# A minibinder for the helical face of a DUF2478 protein

A phenylalanine sits at the end of a helix in the target, a DUF2478 domain-containing protein from Mesorhizobium. Around it lies the site that a 63-residue minibinder is modelled to cover. All structures and binding outcomes here are computed rather than measured.

Target sequence: MNDPSSIAFLTTSEGQDWQGSLAEAAARWRKEGSAVVGMLSAAPDAQGSCRVGYLRDIVSGRKFSIQLDNPPEGTNCHLDTAGMDAACQFLLSQISTADVVILSKFGKTEITQHGLWAAFVMAAEAGKPIITTVSPRQRNIWLQFAPGACELMPDTHAIDIWWQTARSRLAA

Starting binder: SYFNFSEEEYLNIIPDNDSLLRKYRLKNPGMSVKDFIKIAQEYILKFADQPDGESEEQEEFFQ

Computed backbone of the complex, before any changes:
């Protein structure tokens, strides 16, 4: 059973998607000896109305493309669901031995039970601390999926404070 | 635990957050849960980054 404080999120804003901050936190926590696993987004490609890029595995550095190689011009963006599924499957094998799971965001693919959804499910069922990001538009629906998830203050110190609390519970 | 829903539980979450999805469900009371979920997911994937009901394209999706 998850402790409410074991699932945390940051709400994104214009110019602040938290991916760099979470990557830096992961590096710090790994340097301190924690088993940090997860997927973070990198290098978004904002062509037309499409804002896609890569998911990058924290442990291996492996990148998974989440955009189609040749998206049709003048049409809606096409996410590469095969790439997202591959990233999620690659992450699932790492969760059982993790101390903490960092998931880039809970967005439309997760709302439709795709993308990183299975990693959220597995990490929560295994009682692992989870940190993710959520857009303001999807915050209310996110809280229906995770009622009691802890919204962090929008600063990088809150990320480390949260982890220190979660880490101390794992040591007990 | 979080994120582990029956189809019925999931169905209660999704329409609560979109007025067009709620309208569509009410207009189609004979539609199976499975069929409605499929349509709702398709709509969400296409429009989740937009405010609810703000475009002609969103309204036309259900026509």

That phenylalanine is the target's F145, and the binder's F3, F5, Y10 and I13 gather around it. The binder's third helix and the following loop cover the target's K108, T112 and R137. Each round makes substitutions in the incumbent, the best binder so far, and is compared with it.

## The N-terminal loop and the helices

Round 1 makes D16E and E54K, and the variant is predicted to bind more tightly than the incumbent. Neither original residue contacts the target steadily. The longer E16, in the first helix, just grazes the target's Q144, while K54 remains free in its loop. These contacts explain little, but both substitutions are carried forward.

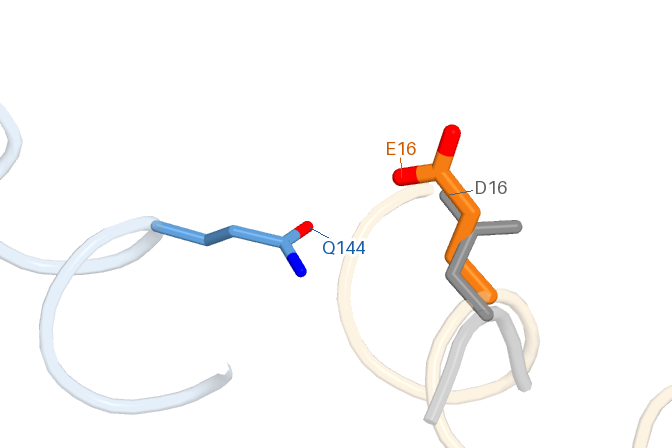
D16E near the target's Q144, with the old side chain gray, the new one orange and the target blue. Here and below, any dashes link polar atoms that lie close in one sampled model; the description keeps to bonds found in a majority of the models.

Round 2 sets Y2D and I14V against the incumbent, and predicted binding is weaker. In the N-terminal loop, Y2 lies against the target's I7, A146 and P147 and hydrogen-bonds to the G148 backbone. D2 keeps the bond but leaves P147, and V14 loses faint contacts with the target's I111 and I141. Either a charge on a nonpolar patch or the smaller helix residue could be responsible.

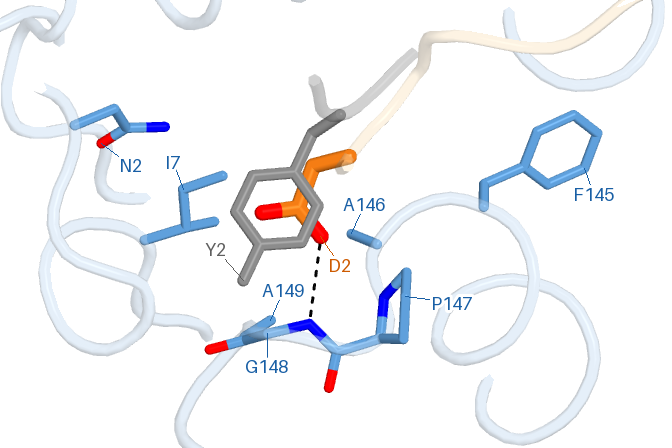
Y2D beside the target's I7 and A146 to G148.

In round 3, F5L with Q41E is predicted to harm binding. L5 keeps the target's F145 but no longer reaches W117. In the third helix, E41 loses glutamine's hydrogen bond to the target's T112 backbone, and the pose shifts. Placing a carboxylate near backbone carbonyls may be unfavorable, although neither substitution is isolated.

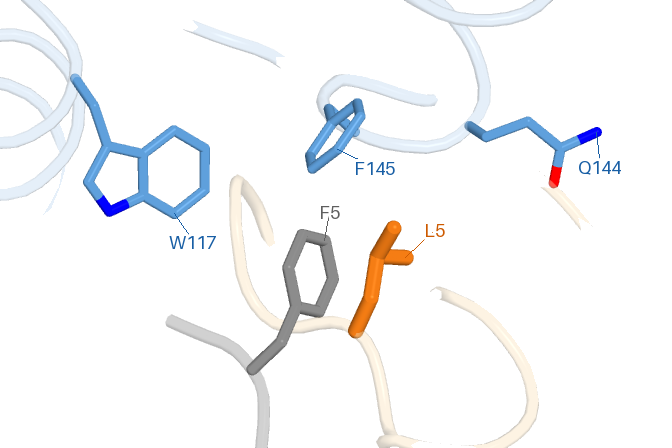
F5L beside the target's W117 and F145.

Round 4 tests Y10F and K23D, and the predicted verdict is a large loss. Y10, in the first helix, hydrogen-bonds to the target's I111 backbone and rests on Q113 and F145, whereas K23 has no steady partner. The variant cannot be placed reliably. Removing the tyrosine hydroxyl is a plausible cause, but the charge reversal may also matter.

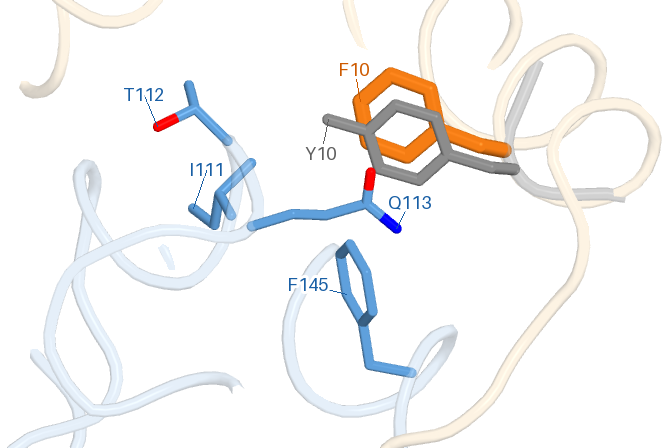
Y10F, laid onto the earlier pose, near the target's I111, Q113 and F145.

## The surface around I141 and F145

Round 5 makes N17H and D18F, and this variant is expected to bind far more tightly than the incumbent. At the end of the first helix, H17 trades a hydrogen bond to the target's Q144 for packing across N140, I141 and Q144. F18 also reaches I141, which D18 does not. Two rings probably shelter this isoleucine better than two small polar groups. Further along the binder, the A48 backbone gains a hydrogen bond to the target's Q138. Both substitutions are kept.

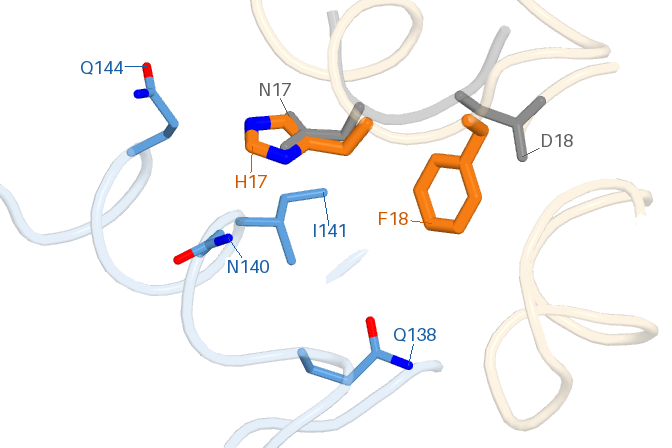
N17H and D18F beside the target's N140, I141 and Q144.

Round 6 compares N4Q and F5L with the incumbent, and predicted binding is about equivalent. Q4 preserves the loop's hydrogen bond to the target's E125 and adds contact with V121, while L5 again keeps F145 and loses W117. The ring at position 5 seems dispensable, unless the two effects cancel. The incumbent stays.

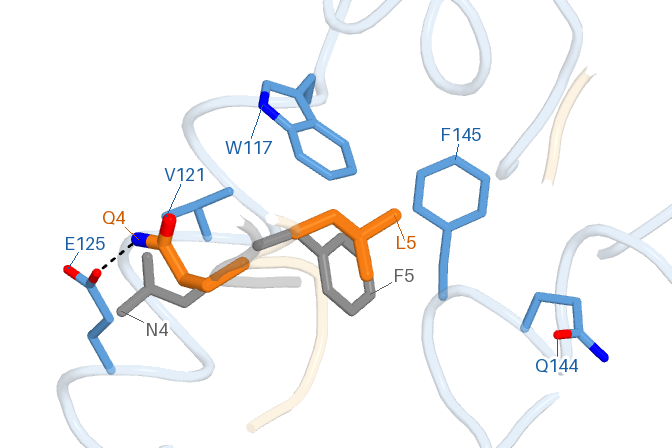
F5L and N4Q near the target's W117, V121, E125 and F145.

In round 7, N4Q with H17N is predicted to be harmful. N17 regains its hydrogen bond to the target's Q144 but gives up the broader packing of histidine. This suggests that coverage is worth more here than that bond, though Q4 also slips, now only brushing the target's V121 and E125.

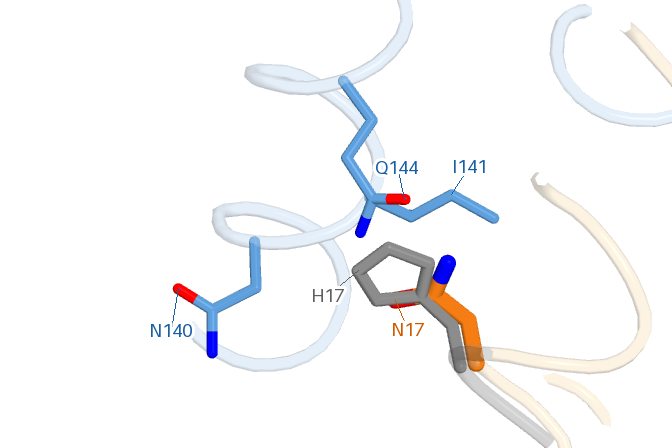
H17N beside the target's N140, I141 and Q144.

Round 8 tests I13F and E16M in the first helix, and the computed verdict is a loss. F13 reaches the target's F145 and keeps Q144 but leaves I141. Position 16 has no steady contact before or after. A compact, branched side chain may fit against I141 better than a flat ring does.

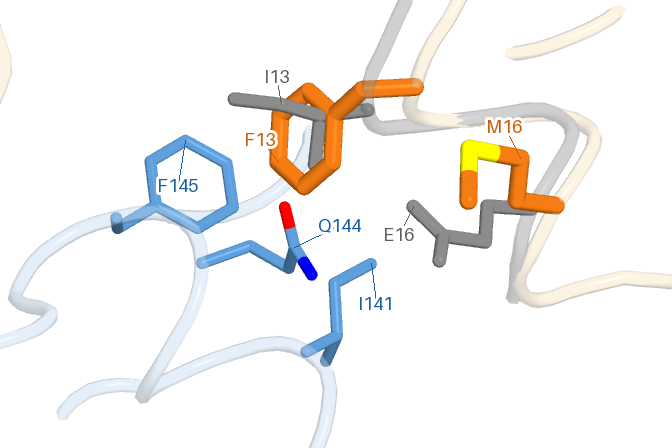
I13F and E16M near the target's I141, Q144 and F145.

Round 9 combines F3W, I13L, I14W and E16T, and the variant is predicted to bind far less tightly than the incumbent. F3 occupies a hydrophobic pocket whose lining includes the target's I7, W117, F120, V121 and W142. The bulkier W3 loses I7 and V121, suggesting a poorer fit. L13 also exchanges the target's I141 for F145, W14 settles on I111, and T16 stays free, so the blame cannot be assigned.

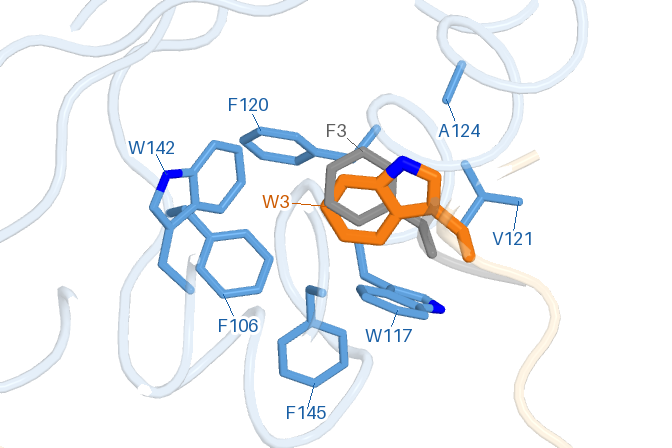
F3W among the target's F106, W117, F120, W142 and F145.

Round 10 sets Y2L and Q50Y against the incumbent, and predicted binding is about the same. L2 still covers the target's I7 and P147, despite losing A146 and a hydrogen bond to the P147 backbone. Y50, in the loop after the third helix, only skims the target's N70 and R137. Both positions appear tolerant, and neither substitution is kept.

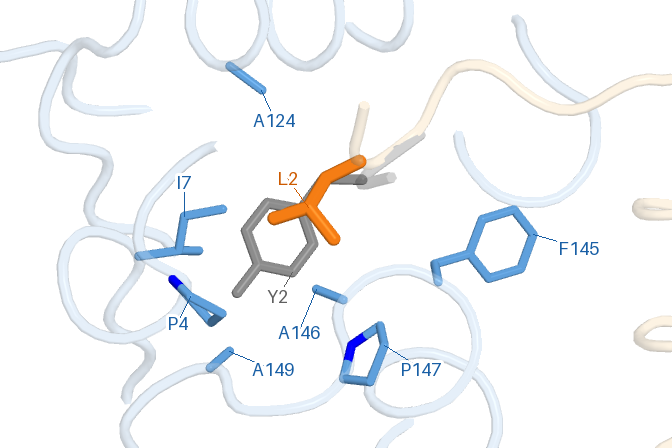
Y2L beside the target's I7, A146 and P147.

## The basic patch and the opposite edge

In round 11, D49Q with P51R is predicted to be very harmful. The binder's D49 forms a salt bridge with the target's K108 and a backbone hydrogen bond to R137, on which P51 rests. No dependable pose emerges for the variant. Removing an acid and adding an arginine beside two basic target residues probably spoils the charge match.

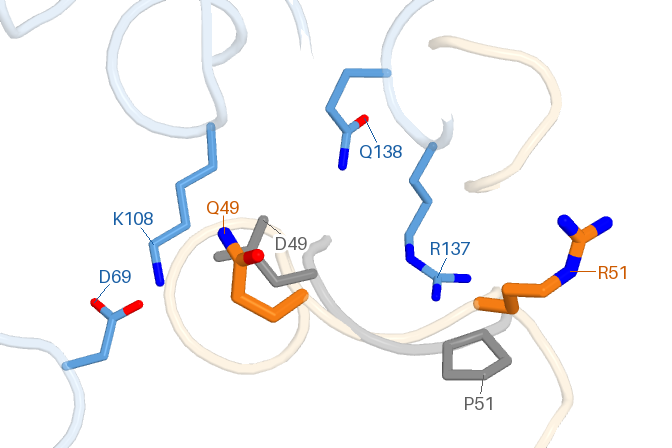
D49Q and P51R, laid onto the earlier pose, near the target's K108 and R137.

Round 12 tests N4Q, F5L, P15V and K34E, and the predicted verdict is a gain. Q4 holds the target's E125 and L5 holds F145, while positions 15 and 34 have no steady contact before or after. The binder's E16 now hydrogen-bonds to the target's Q144 and I13 regains F145, although a few contacts elsewhere lapse. Because N4Q with F5L is neutral in round 6, the other pair probably supplies the difference, perhaps because removing proline steadies the first helix. All four are carried forward.

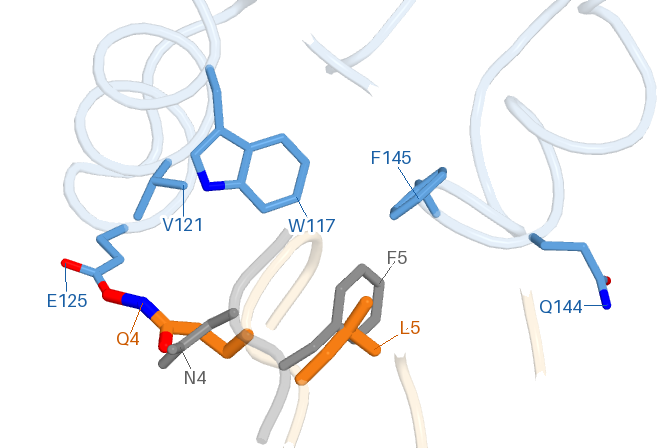
F5L and N4Q near the target's W117, E125 and F145.

Round 13 makes L5Y and Y10F, and the variant is expected to bind less tightly than the incumbent. Y5 adds hydrogen bonds to the target's backbone at Q144 and F145. F10 still packs in place but cannot hydrogen-bond to the target's I111. Together with round 4, this points to the Y10 hydroxyl as valuable, though it is never removed alone.

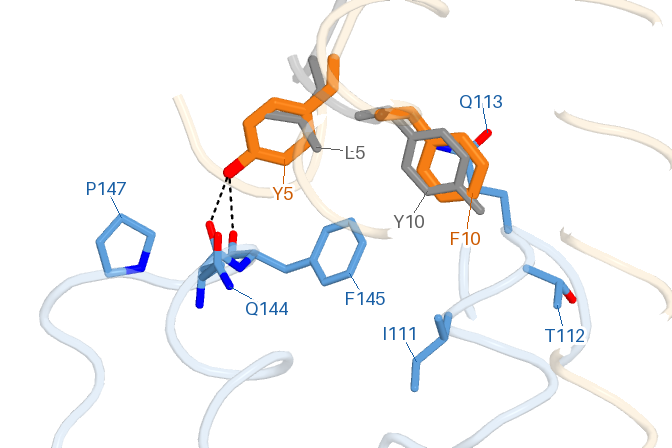
Y10F and L5Y near the target's I111, Q113, Q144 and F145.

Round 14 compares V15S, A48Y, D49F and E59D with the incumbent, and predicted binding is far weaker. Positions 15 and 59 stay clear of the target. Y48 and F49 both lean on the target's K108, but the salt bridge disappears, as do the backbone hydrogen bonds to R137 and Q138 and the contact made by the binder's P51. Aromatic packing seems a poor replacement for this polar network.

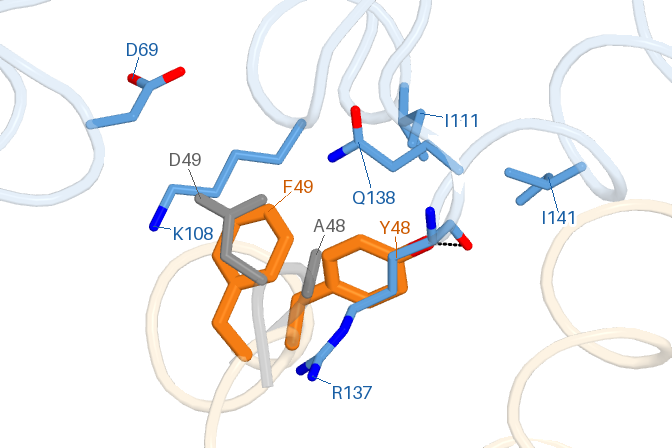
A48Y and D49F near the target's K108, I111, R137 and Q138.

In round 15, the combination of Y2I, Y10F, I13Y and D49E is predicted to be very harmful. The pose shifts, leaving I2 in only faint contact, and F10 loses its bond to the target's I111. Y13 turns toward the target's I111 and Q138, while E49 pairs with K105 instead of K108. Retaining the negative charge is not enough in this setting, but too much moves to single out a cause.

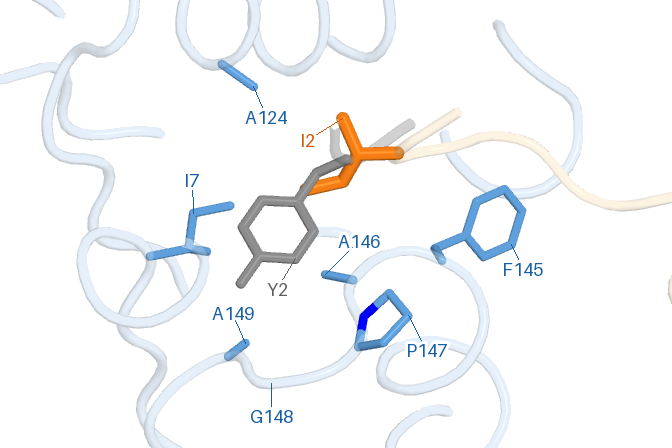
Y2I beside the target's I7, A124, F145 and A146.

## The third helix and the hydrophobic pocket

Round 16 tests Y2T and Q41T, and the predicted verdict is roughly neutral. T2 keeps the target's I7 and A146, and T41 still rests on T112, but both lose their hydrogen bonds to the target backbone. Those bonds therefore seem dispensable, hinting that the losses in rounds 2 and 3 involve the added charges or the accompanying substitutions. The incumbent stays.

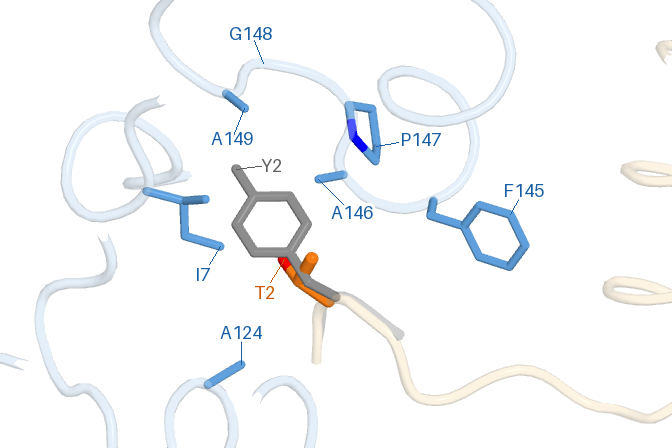
Y2T beside the target's I7, A146 and G148.

Round 17 makes I44E and P51I, and the variant is predicted to bind far less tightly than the incumbent. I44 seats the third helix on the target's I111 and T112. The variant adopts a different pose, in which E44 hydrogen-bonds to the target's H114 and I51 has no steady partner. A carboxylate is probably costly on this nonpolar seat, and losing the proline may reshape the loop.

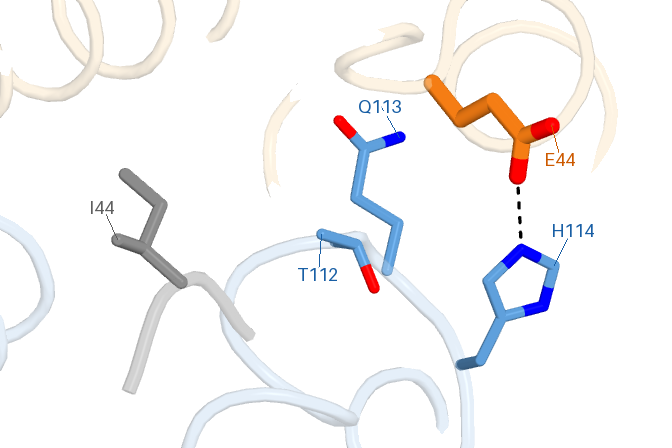
I44E, with the old binder laid onto the new pose, near the target's T112, Q113 and H114.

Round 18 sets F3W, Q4M, D49L and Q50F against the incumbent, and predicted binding is far weaker. No trustworthy pose is found, so the new contacts are unknown. The substitutions enlarge the pocket residue and remove the groups that pair with the target's E125 and K108, while the replaced Q50 only grazes R137. Disturbing both ends of the interface at once may explain the result.

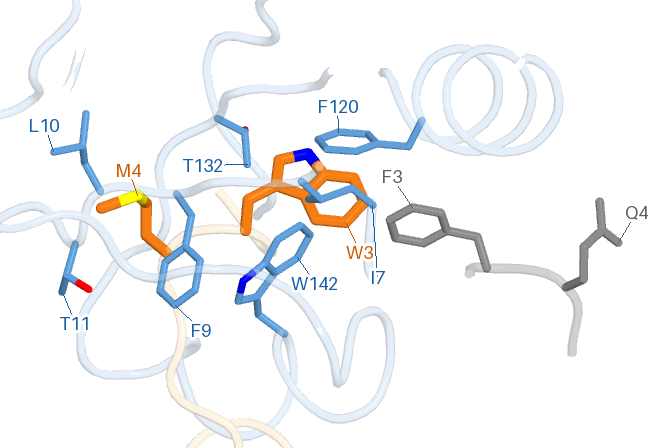
F3W and Q4M, laid onto the earlier pose, near the target's I7, F120 and W142.

## What this target wants from a binder

The best design comes from round 12 and carries N4Q, F5L, P15V, D16E, N17H, D18F, K34E and E54K. Its interface is modelled with confidence, and it is predicted to bind far better than the starting binder.

Best binder: SYFQLSEEEYLNIIVEHFSLLRKYRLKNPGMSVEDFIKIAQEYILKFADQPDGKSEEQEEFFQ

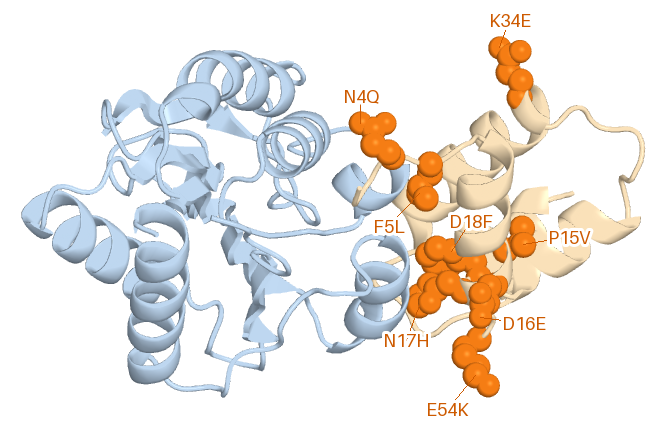
The whole final complex, with the target pale blue, the binder pale orange and the changed side chains as orange spheres.

The predictions favor phenylalanine at binder position 3 for the hydrophobic pocket, an amide at 4 for the target's E125, and leucine or phenylalanine at 5 against F145. In the first helix, they favor tyrosine at 10 for its bond to the target's I111 backbone, and isoleucine at 13 against I141. Histidine at 17 with phenylalanine at 18 gives the largest predicted gain, although F18 shows no steady contact in the final model.

At the other end, the predictions favor nonpolar I44 and L45 over the target's T112, followed by a loop in which A48, D49 and P51 meet Q138, K108 and R137. Binder positions 2, 41 and 50 tolerate some uncharged replacements.

The changes to avoid, all judged in combination with others, are tryptophan at 3, loss of the hydroxyl at 10, replacement of I13, D49 or P51, and acids at 2, 41 or 44.